The target is an Rx N-terminal domain-containing protein from Solanoideae.

Target sequence: MAYGAITCLMRTIHQSMELTGCDLQPFYEKLECLRAILEKPWKATDDVEALTSLEAEITELAYSAEDMIDLVSSKVFIAQNVEERSRSMWELLFVLEQALECIDSTMKQWMATSYRMKDLKVQTYLLPVYLNML

Starting nanobody, numbered sequentially along the chain: QVQLQESGGGLVQPGGSLRLSCAASGLTDGQYLISWYRQAPGKERELVATTALRYPMEQYADSVKGRFTISRDNAKNTVSLQMNSLKPEDTAVYYCNLFSRRGDDEDEYWGQGTQVTVSS

Predicted structure:
């Protein structure tokens, strides 16, 4: 279930913050919002096969992200000097951005499939923290 | 097309302060790592301080921790280095450095450098 996979990813991000000292709270909070979307019950008219397939994709993306975060967090931890640590921390941010972008894109498809009858507008749950920077 | 412009160098007495600025232009959508390096005569260039442009991840060389502070002004695409309690061993040319990453592409840019001299 995608809800549980996102919960595990959120826990991994929290552990990575403690290990590395990187401020990853914006990624944690974004996933919290996305996870809340998955709590909504399916409607009787929903395409169950399509929604199940999209949830499986989100689940795989979340587990893959955890593996990459663990790997790069290890690089931060073992860094021998400030230059190595800084580059590894920057890599960690890049991996997280890419992972959340993929999860967000798949979540948008999930929402569109779940709400194709246009009964409700779904608010954007994207926090634009990493999109505000230039 | 990315260009970096440093300013703020000069001559100060020991214990004094200076503030360096690096203005970046030509930035596109992407991830940026911005750093200050310094090079003293006869020595290799060394990292002084670094941060990501979009996320606070400030890191400092041990020799400057507690005395130097890197900060960002994302509205102006400017990174600054506040240097307090300056010592003669801080004398060097200070360079602004930027790494950019967009997808698989990685590029590095350097400023021209600004001289900092700490002397009695």
């Amino acid at each position: 279930m995608a809800y549980g996979a996102i919960t595990c990813l959120m826990r991994t991000i929290h552990q990575s913050m403690e290990l590395t000292g990187c401020d990853l709270q914006p990624f944690y909070e974004k996933l919290e919002c996305l996870r809340a979307i998955l709590e909504k019950p399916w409607k009787a008219t929903d395409d169950v096969e399509a929604l199940t397939s999209l949830e499986a994709e989100i689940t795989e993306l979340a587990y893959s992200a955890e593996d990459m975060i663990d790997l790069v967090s290890s690089k931060v931890f073992i860094a021998q000097n400030v230059e190595e640590r800084s580059r590894s921390m920057w890599e960690l941010l890049f991996v997280l951005e890419q992972a959340l972008e993929c999860i967000d894109s798949t979540m948008k498809q999930w929402m569109a499939t779940s709400y194709r009858m246009k009964d409700l507008k779904v608010q954007t749950y994207l926090l634009p923290v990493y999109l505000n920077m230039l | 097309q990315v260009q970096l412009q440093e300013s703020g160098g000069g001559l100060v007495q020991p214990g004094g302060s200076l503030r360096l600025s690096c203005a970046a232009s030509g930035l596109t959508d992407g991830q940026y790592l911005i750093s200050w390096y310094r090079q003293a005569p006869g020595k290799e260039r060394e990292l002084v301080a670094t941060t990501a442009l979009r996320y606070p991840m400030e890191q400092y060389a041990d020799s400057v921790k507690g005395r130097f502070t890197i900060s960002r002004d994302n509205a102006k695409n400017t990174v600054s280095l506040q240097m307090n309690s300056l010592k003669p061993e801080d004398t060097a040319v200070y360079y602004c450095n930027l790494f950019s990453r967009r997808g698989d592409d990685e590029d590095e840019y350097w400023g021209q450098g600004t001289q900092v001299t700490v002397s009695s």

Every structure and every effect on binding described here is a computed prediction, not a measurement.

What does Y32F/Y55G do to the starting nanobody? Predicted affinity falls sharply, and the model can no longer place the binder reliably. Y32, in CDR1, only grazes the target's W90, but Y55, in CDR2, lies against the target's F27, L93, E97 and Y130. Stripping away that ring is the likelier cause, though the mutations are not tested separately.

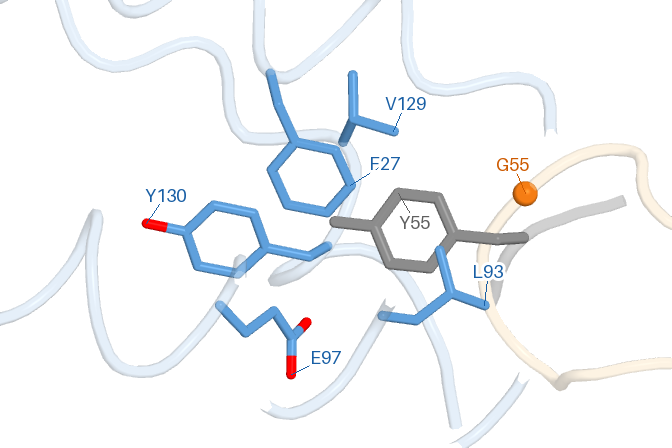
Y55G overlaid on the earlier pose near target F27, L93, E97 and Y130, with the old side chain gray, the new one orange and target residues blue. In every panel, a dashed line is a polar contact in that particular model; the discussion ignores those that don't recur across predictions.

How does T28S, in CDR1, compare? Predicted affinity is essentially unchanged. Neither threonine nor serine makes lasting contact with the target, so the missing methyl group seems to matter little. The starting design remains the parent sequence, the one each step builds on and is compared with.

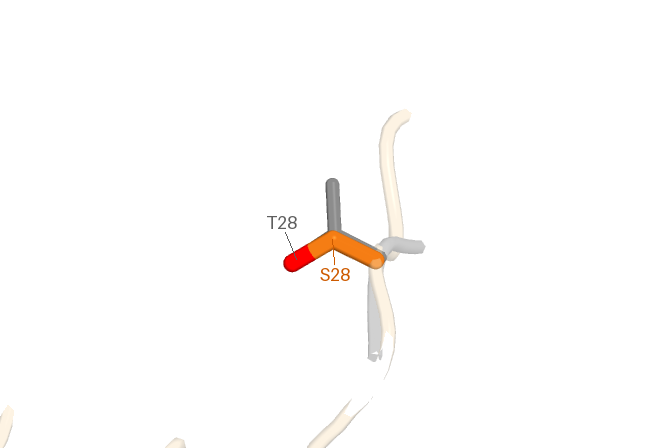
T28S, with no target residue near enough to draw.

What about Y32I? It is predicted to stabilize the complex, and it enters the parent sequence. Isoleucine skims the target's W90 just as tyrosine did, and the binder's Y55 loses some packing with E97, so the contacts do not explain the gain.

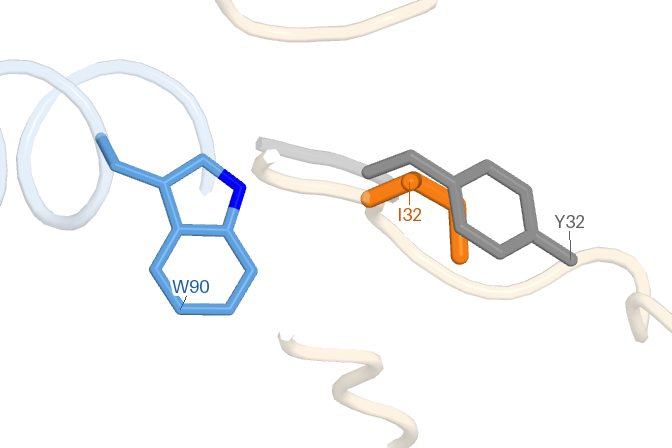
Y32I beside target W90.

What happens with Q31L/F99L, in CDR1 and CDR3? The modelled interaction gets stronger, and both mutations are kept. Binder Q31 lay against the target's W90, F94 and E97, hydrogen bonding to the last. Leucine gives up that bond but nestles among W90, L93 and F94, a greasy patch that plausibly suits it better than an amide.

In CDR3, L99 touches both R87 and W90, where the parent's phenylalanine reached only W90. The binder's Y55 also regains its packing with E97. Either mutation could be responsible for the improvement.

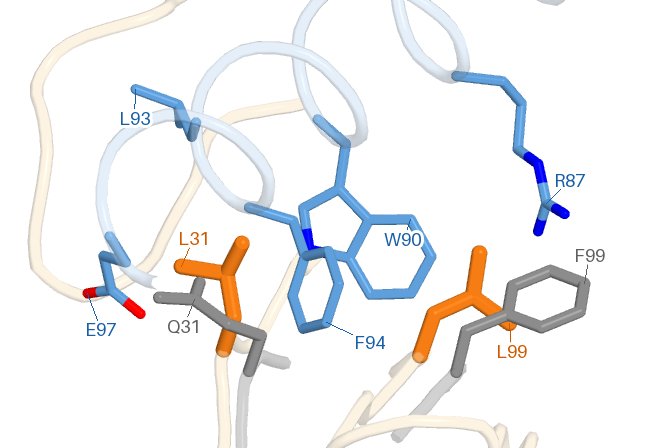
Q31L/F99L with target R87, W90, L93, F94 and E97.

How does A52E/R54K/M57L/R101K fare? This step brings a predicted gain, and all four mutations join the parent sequence. In CDR2, A52 hardly reached the target's L93, whereas the longer E52 rests against W90. R54 only brushed the target's acidic E97, while K54 forms a salt bridge with it. L57 keeps methionine's contacts with M89 and L93 and trades S86 for W90.

In CDR3, K101 lies along W90 and F94 as arginine did. Fuller coverage of W90 and the new charge pair are both plausible reasons for the gain, but no single mutation can be credited.

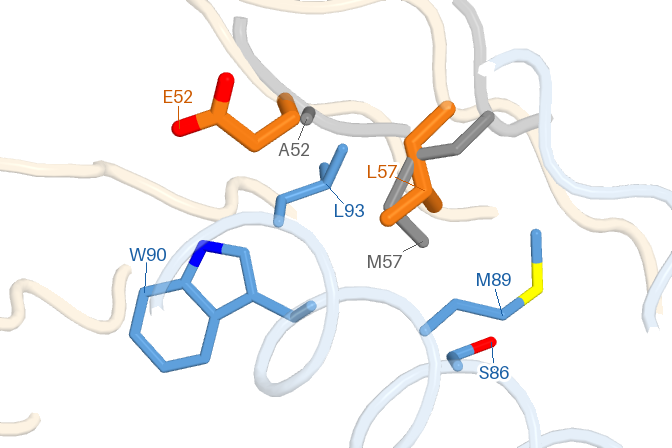
M57L and A52E with target S86, M89, W90 and L93.

Does E58I change anything? The modelled interaction is about as strong as before, and the mutation is not kept. Although it sits next to L57 in CDR2, neither side chain engages the target consistently, so the added hydrophobic surface apparently has no partner.

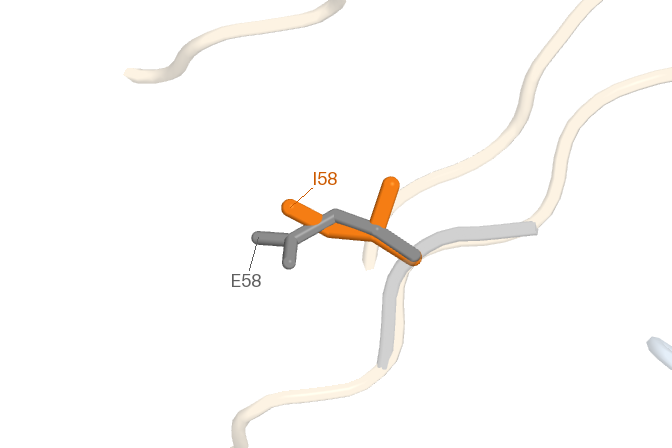
E58I, with no target residue within drawing range.

What comes of E52Y/Y55R/L57F/K101N? The variant is predicted to bind far worse, with no dependable bound arrangement, and is dropped. In the parent sequence, binder E52, L57 and K101 all touch the target's W90, while Y55 covers F27 and L93 and hydrogen bonds to E97. Larger rings at 52 and 57 may crowd the site, and arginine may be a poor substitute for tyrosine on a hydrophobic patch, but the causes cannot be separated.

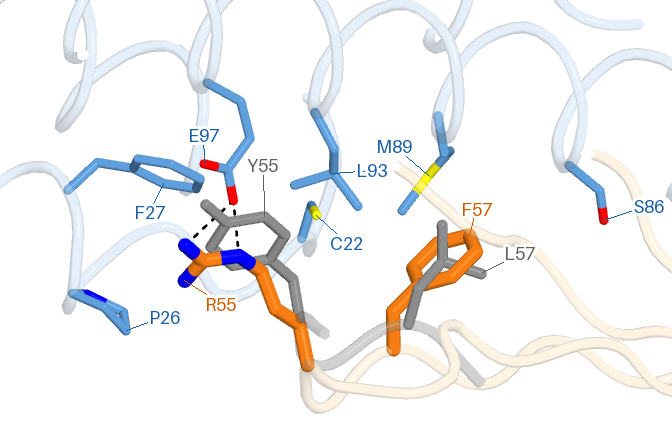
L57F and Y55R near target F27, S86, M89, L93 and E97.

What is the effect of G103R, in CDR3? Predicted affinity holds level, so the parent sequence stays. Glycine has only a glancing contact with the target's F94, and arginine adds an equally faint one with Q98. The position appears to have room for a long side chain without rewarding it.

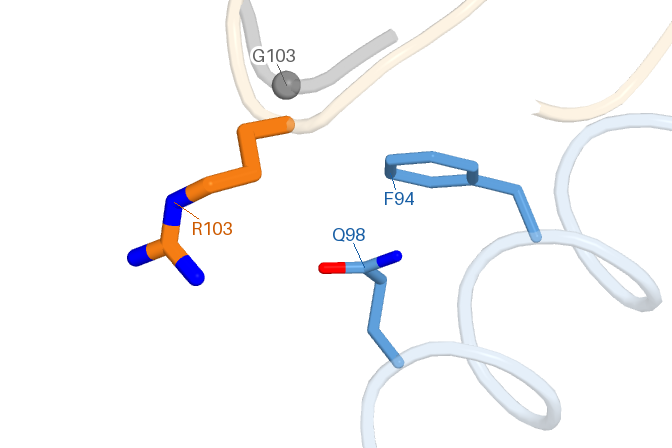
G103R near target F94 and Q98.

Where does E52V/Y55N/Q59F/G103F lead? It leads to a large predicted loss and no trustworthy pose, so nothing is carried forward. The binder's E52 and Y55 are replaced again, and so is Q59, in CDR2, which hydrogen bonds to the target's R85 and touches S86 and M89. Phenylalanine's side chain cannot make that bond. This may add to the cost of losing the tyrosine, while the part played by the peripheral G103F is unknown.

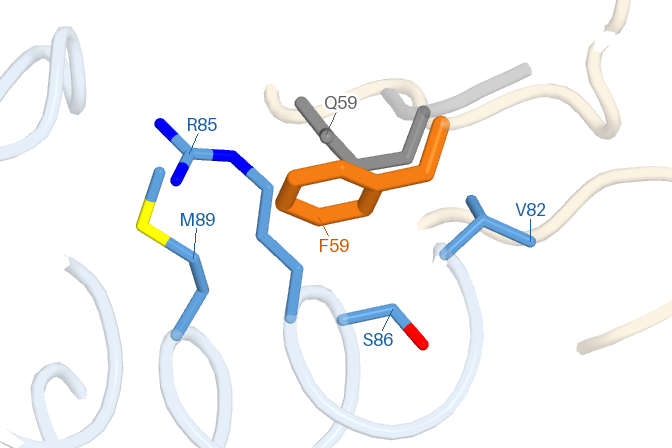
Q59F with target V82, R85, S86 and M89.

And S100H/G103R, both in CDR3? The pair is predicted to bind about as well as the parent sequence and is left behind. Histidine, like serine, merely brushes the target's W90. This time R103 hydrogen bonds to the target's Q98 and forms a salt bridge with its E101, and binder E52 gains a hydrogen bond to W90. Polar contacts at the rim may add little because they compete with water.

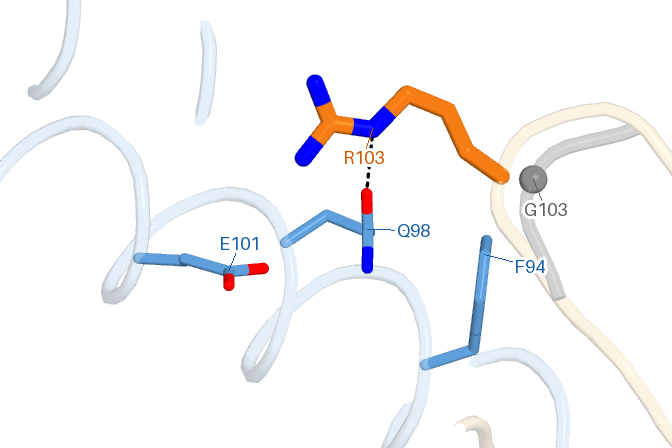
G103R with target F94, Q98 and E101.

What does I32L/E52N/L57Y/L99T do? It is predicted to destabilize the complex severely and is discarded. L32 is as marginal a contact as I32, but N52 shifts from the target's W90 to L93, and Y57 keeps M89 and L93 while losing W90. T99 holds on to W90 but loses R87.

In the framework, the binder's Y37 also loses its hydrogen bond and packing with the target's E83. Thinner coverage of W90 by CDR2 and a looser framework contact could both contribute, despite some new contacts elsewhere.

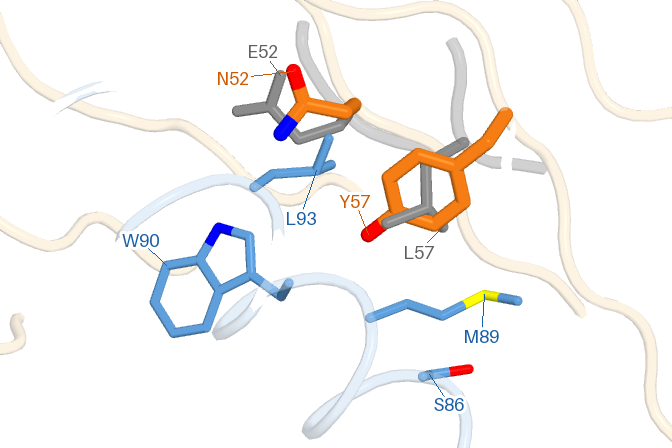
L57Y and E52N with target S86, M89, W90 and L93.

How about I34M/R102D, in CDR1 and CDR3? There is no appreciable change in predicted affinity, and the parent sequence stands. Neither position holds a contact with the target before or after, which probably explains why even a charge reversal is tolerated.

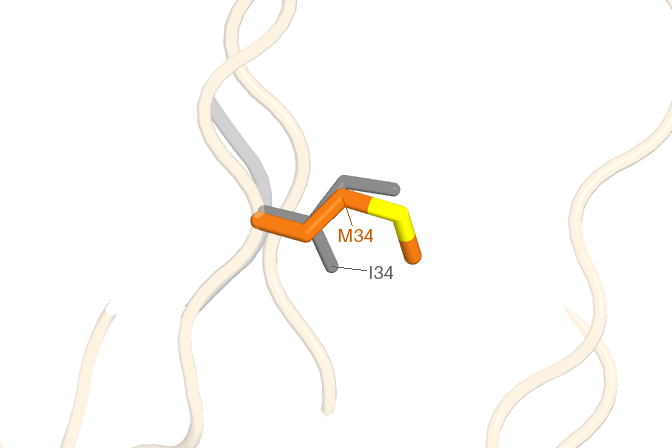
I34M, with no target residue close enough to show.

What follows from L31Y/K101F? The modelled interaction gets much weaker, with no reliable placement of the binder, and the pair is rejected. Binder L31 fits against the target's W90, L93, F94 and E97, and K101 runs along W90 and F94. Aromatic rings might seem natural partners for that surface, but one or both may be too bulky for the space that leucine and a flexible lysine occupy.

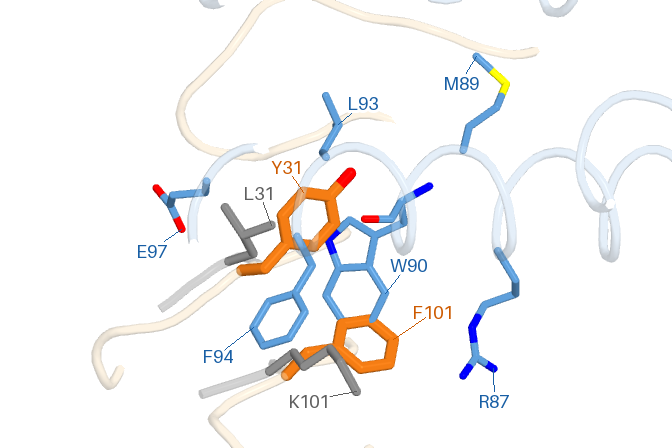
L31Y/K101F superimposed on the earlier pose, with target R87, M89, W90, L93, F94 and E97.

What does Y55F do on its own? Predicted affinity falls, so tyrosine stays. Phenylalanine still covers the target's F27 and L93, but it loses both the hydrogen bond and the packing with E97, and the binder's L31 loses E97 too. Since the side chains differ only by a hydroxyl, that group appears to help secure the binder at this acidic residue.

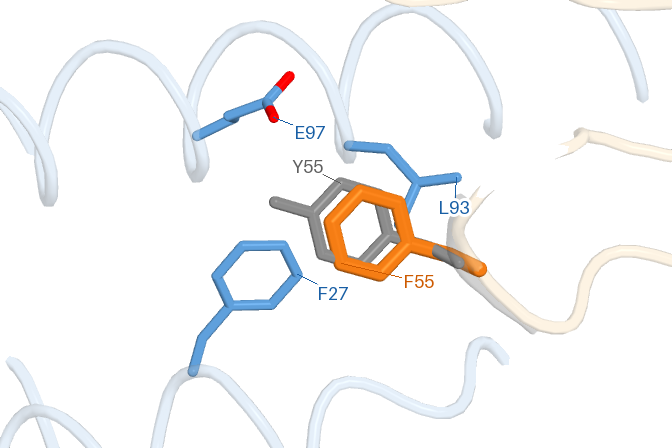
Y55F with target F27, L93 and E97.

And Y55N alone? This variant is predicted to bind worse and is not adopted. Asparagine hydrogen bonds to the target's E97 and touches L93, but it does not reach F27. Nearby, binder E52 loses W90 and K54 loses its salt bridge. The hydrogen bond seems insufficient without the ring.

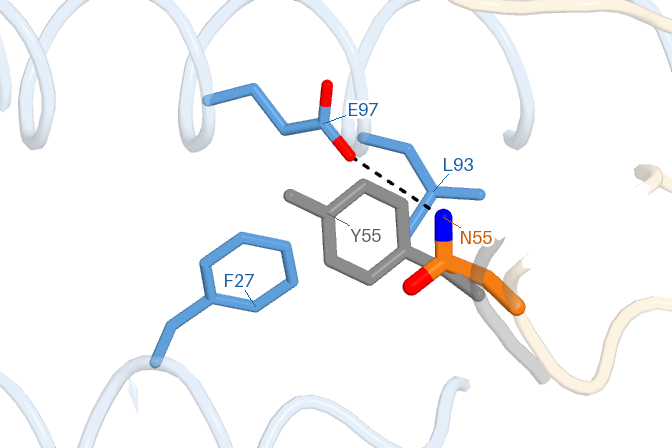
Y55N with target F27, L93 and E97.

What about Y55D? Predicted affinity drops steeply, and the parent sequence is retained. Aspartate keeps L93 but, like asparagine, misses F27 and costs the binder its E52 contact and K54 salt bridge. It also puts a negative charge beside the target's E97, and binder L31 loses touch with that residue. Repulsion in place of a hydrogen bond probably explains why it does worse than the similarly sized asparagine.

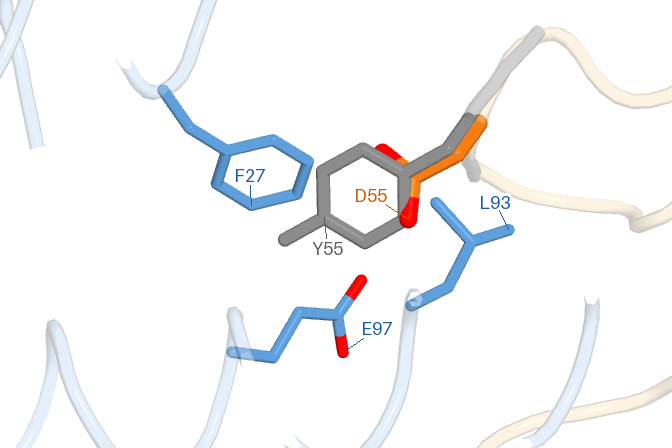
Y55D with target F27, L93 and E97.

How does L99S/G103V, in CDR3, turn out? The predicted stability of the complex is about the same, and neither mutation is kept. Serine still touches the target's W90 and replaces leucine's packing against R87 with a hydrogen bond, perhaps an even trade. V103 only grazes F94 and Q98.

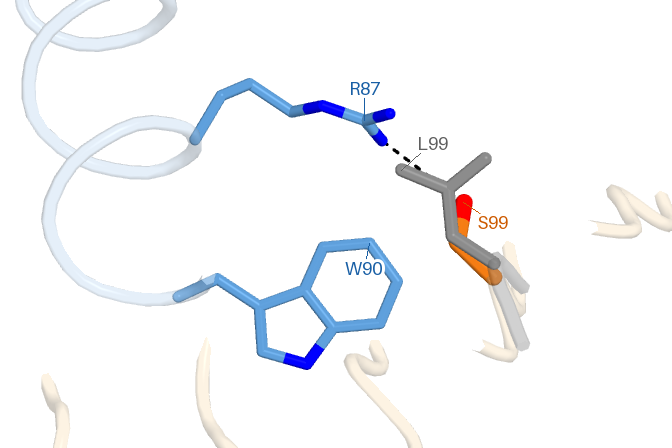
L99S with target R87 and W90.

The best design overall carries Q31L/Y32I/A52E/R54K/M57L/F99L/R101K. It is predicted to bind far better than the starting nanobody, with a confidently modelled interface.

Final sequence: QVQLQESGGGLVQPGGSLRLSCAASGLTDGLILISWYRQAPGKERELVATTELKYPLEQYADSVKGRFTISRDNAKNTVSLQMNSLKPEDTAVYYCNLLSKRGDDEDEYWGQGTQVTVSS

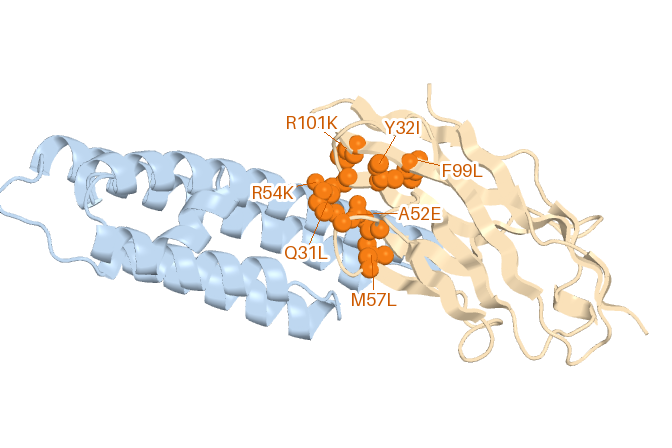
The final complex, with the target pale blue, the binder pale orange and side chains that differ from the start as orange spheres.

The predictions favor a binder that surrounds the target's W90 and covers the neighbouring helical surface at M89, L93 and F94. Leucines at binder positions 31, 33, 57 and 99 do this together with E52 and K101, although 99 can also be serine. The best-supported preference is tyrosine at 55, with its ring against F27 and L93 and its hydroxyl available to E97.

Around that core, the favored design matches the target's charged residues: binder K54 pairs with E97, E106 with R87, Q59 with R85 and framework Y37 with E83, while L47 rests against V82 and E83. Isoleucine is preferred to tyrosine at 32, for reasons the contacts do not reveal, and the changes tried at 28, 34, 58, 100, 102 and 103 make little difference.

The predictions argue against removing either the ring or the hydroxyl of Y55, and especially against an acidic side chain there, next to E97. They also disfavor new aromatic rings at 31, 52, 57, 59 and 101, though these appear only in combination with other mutations.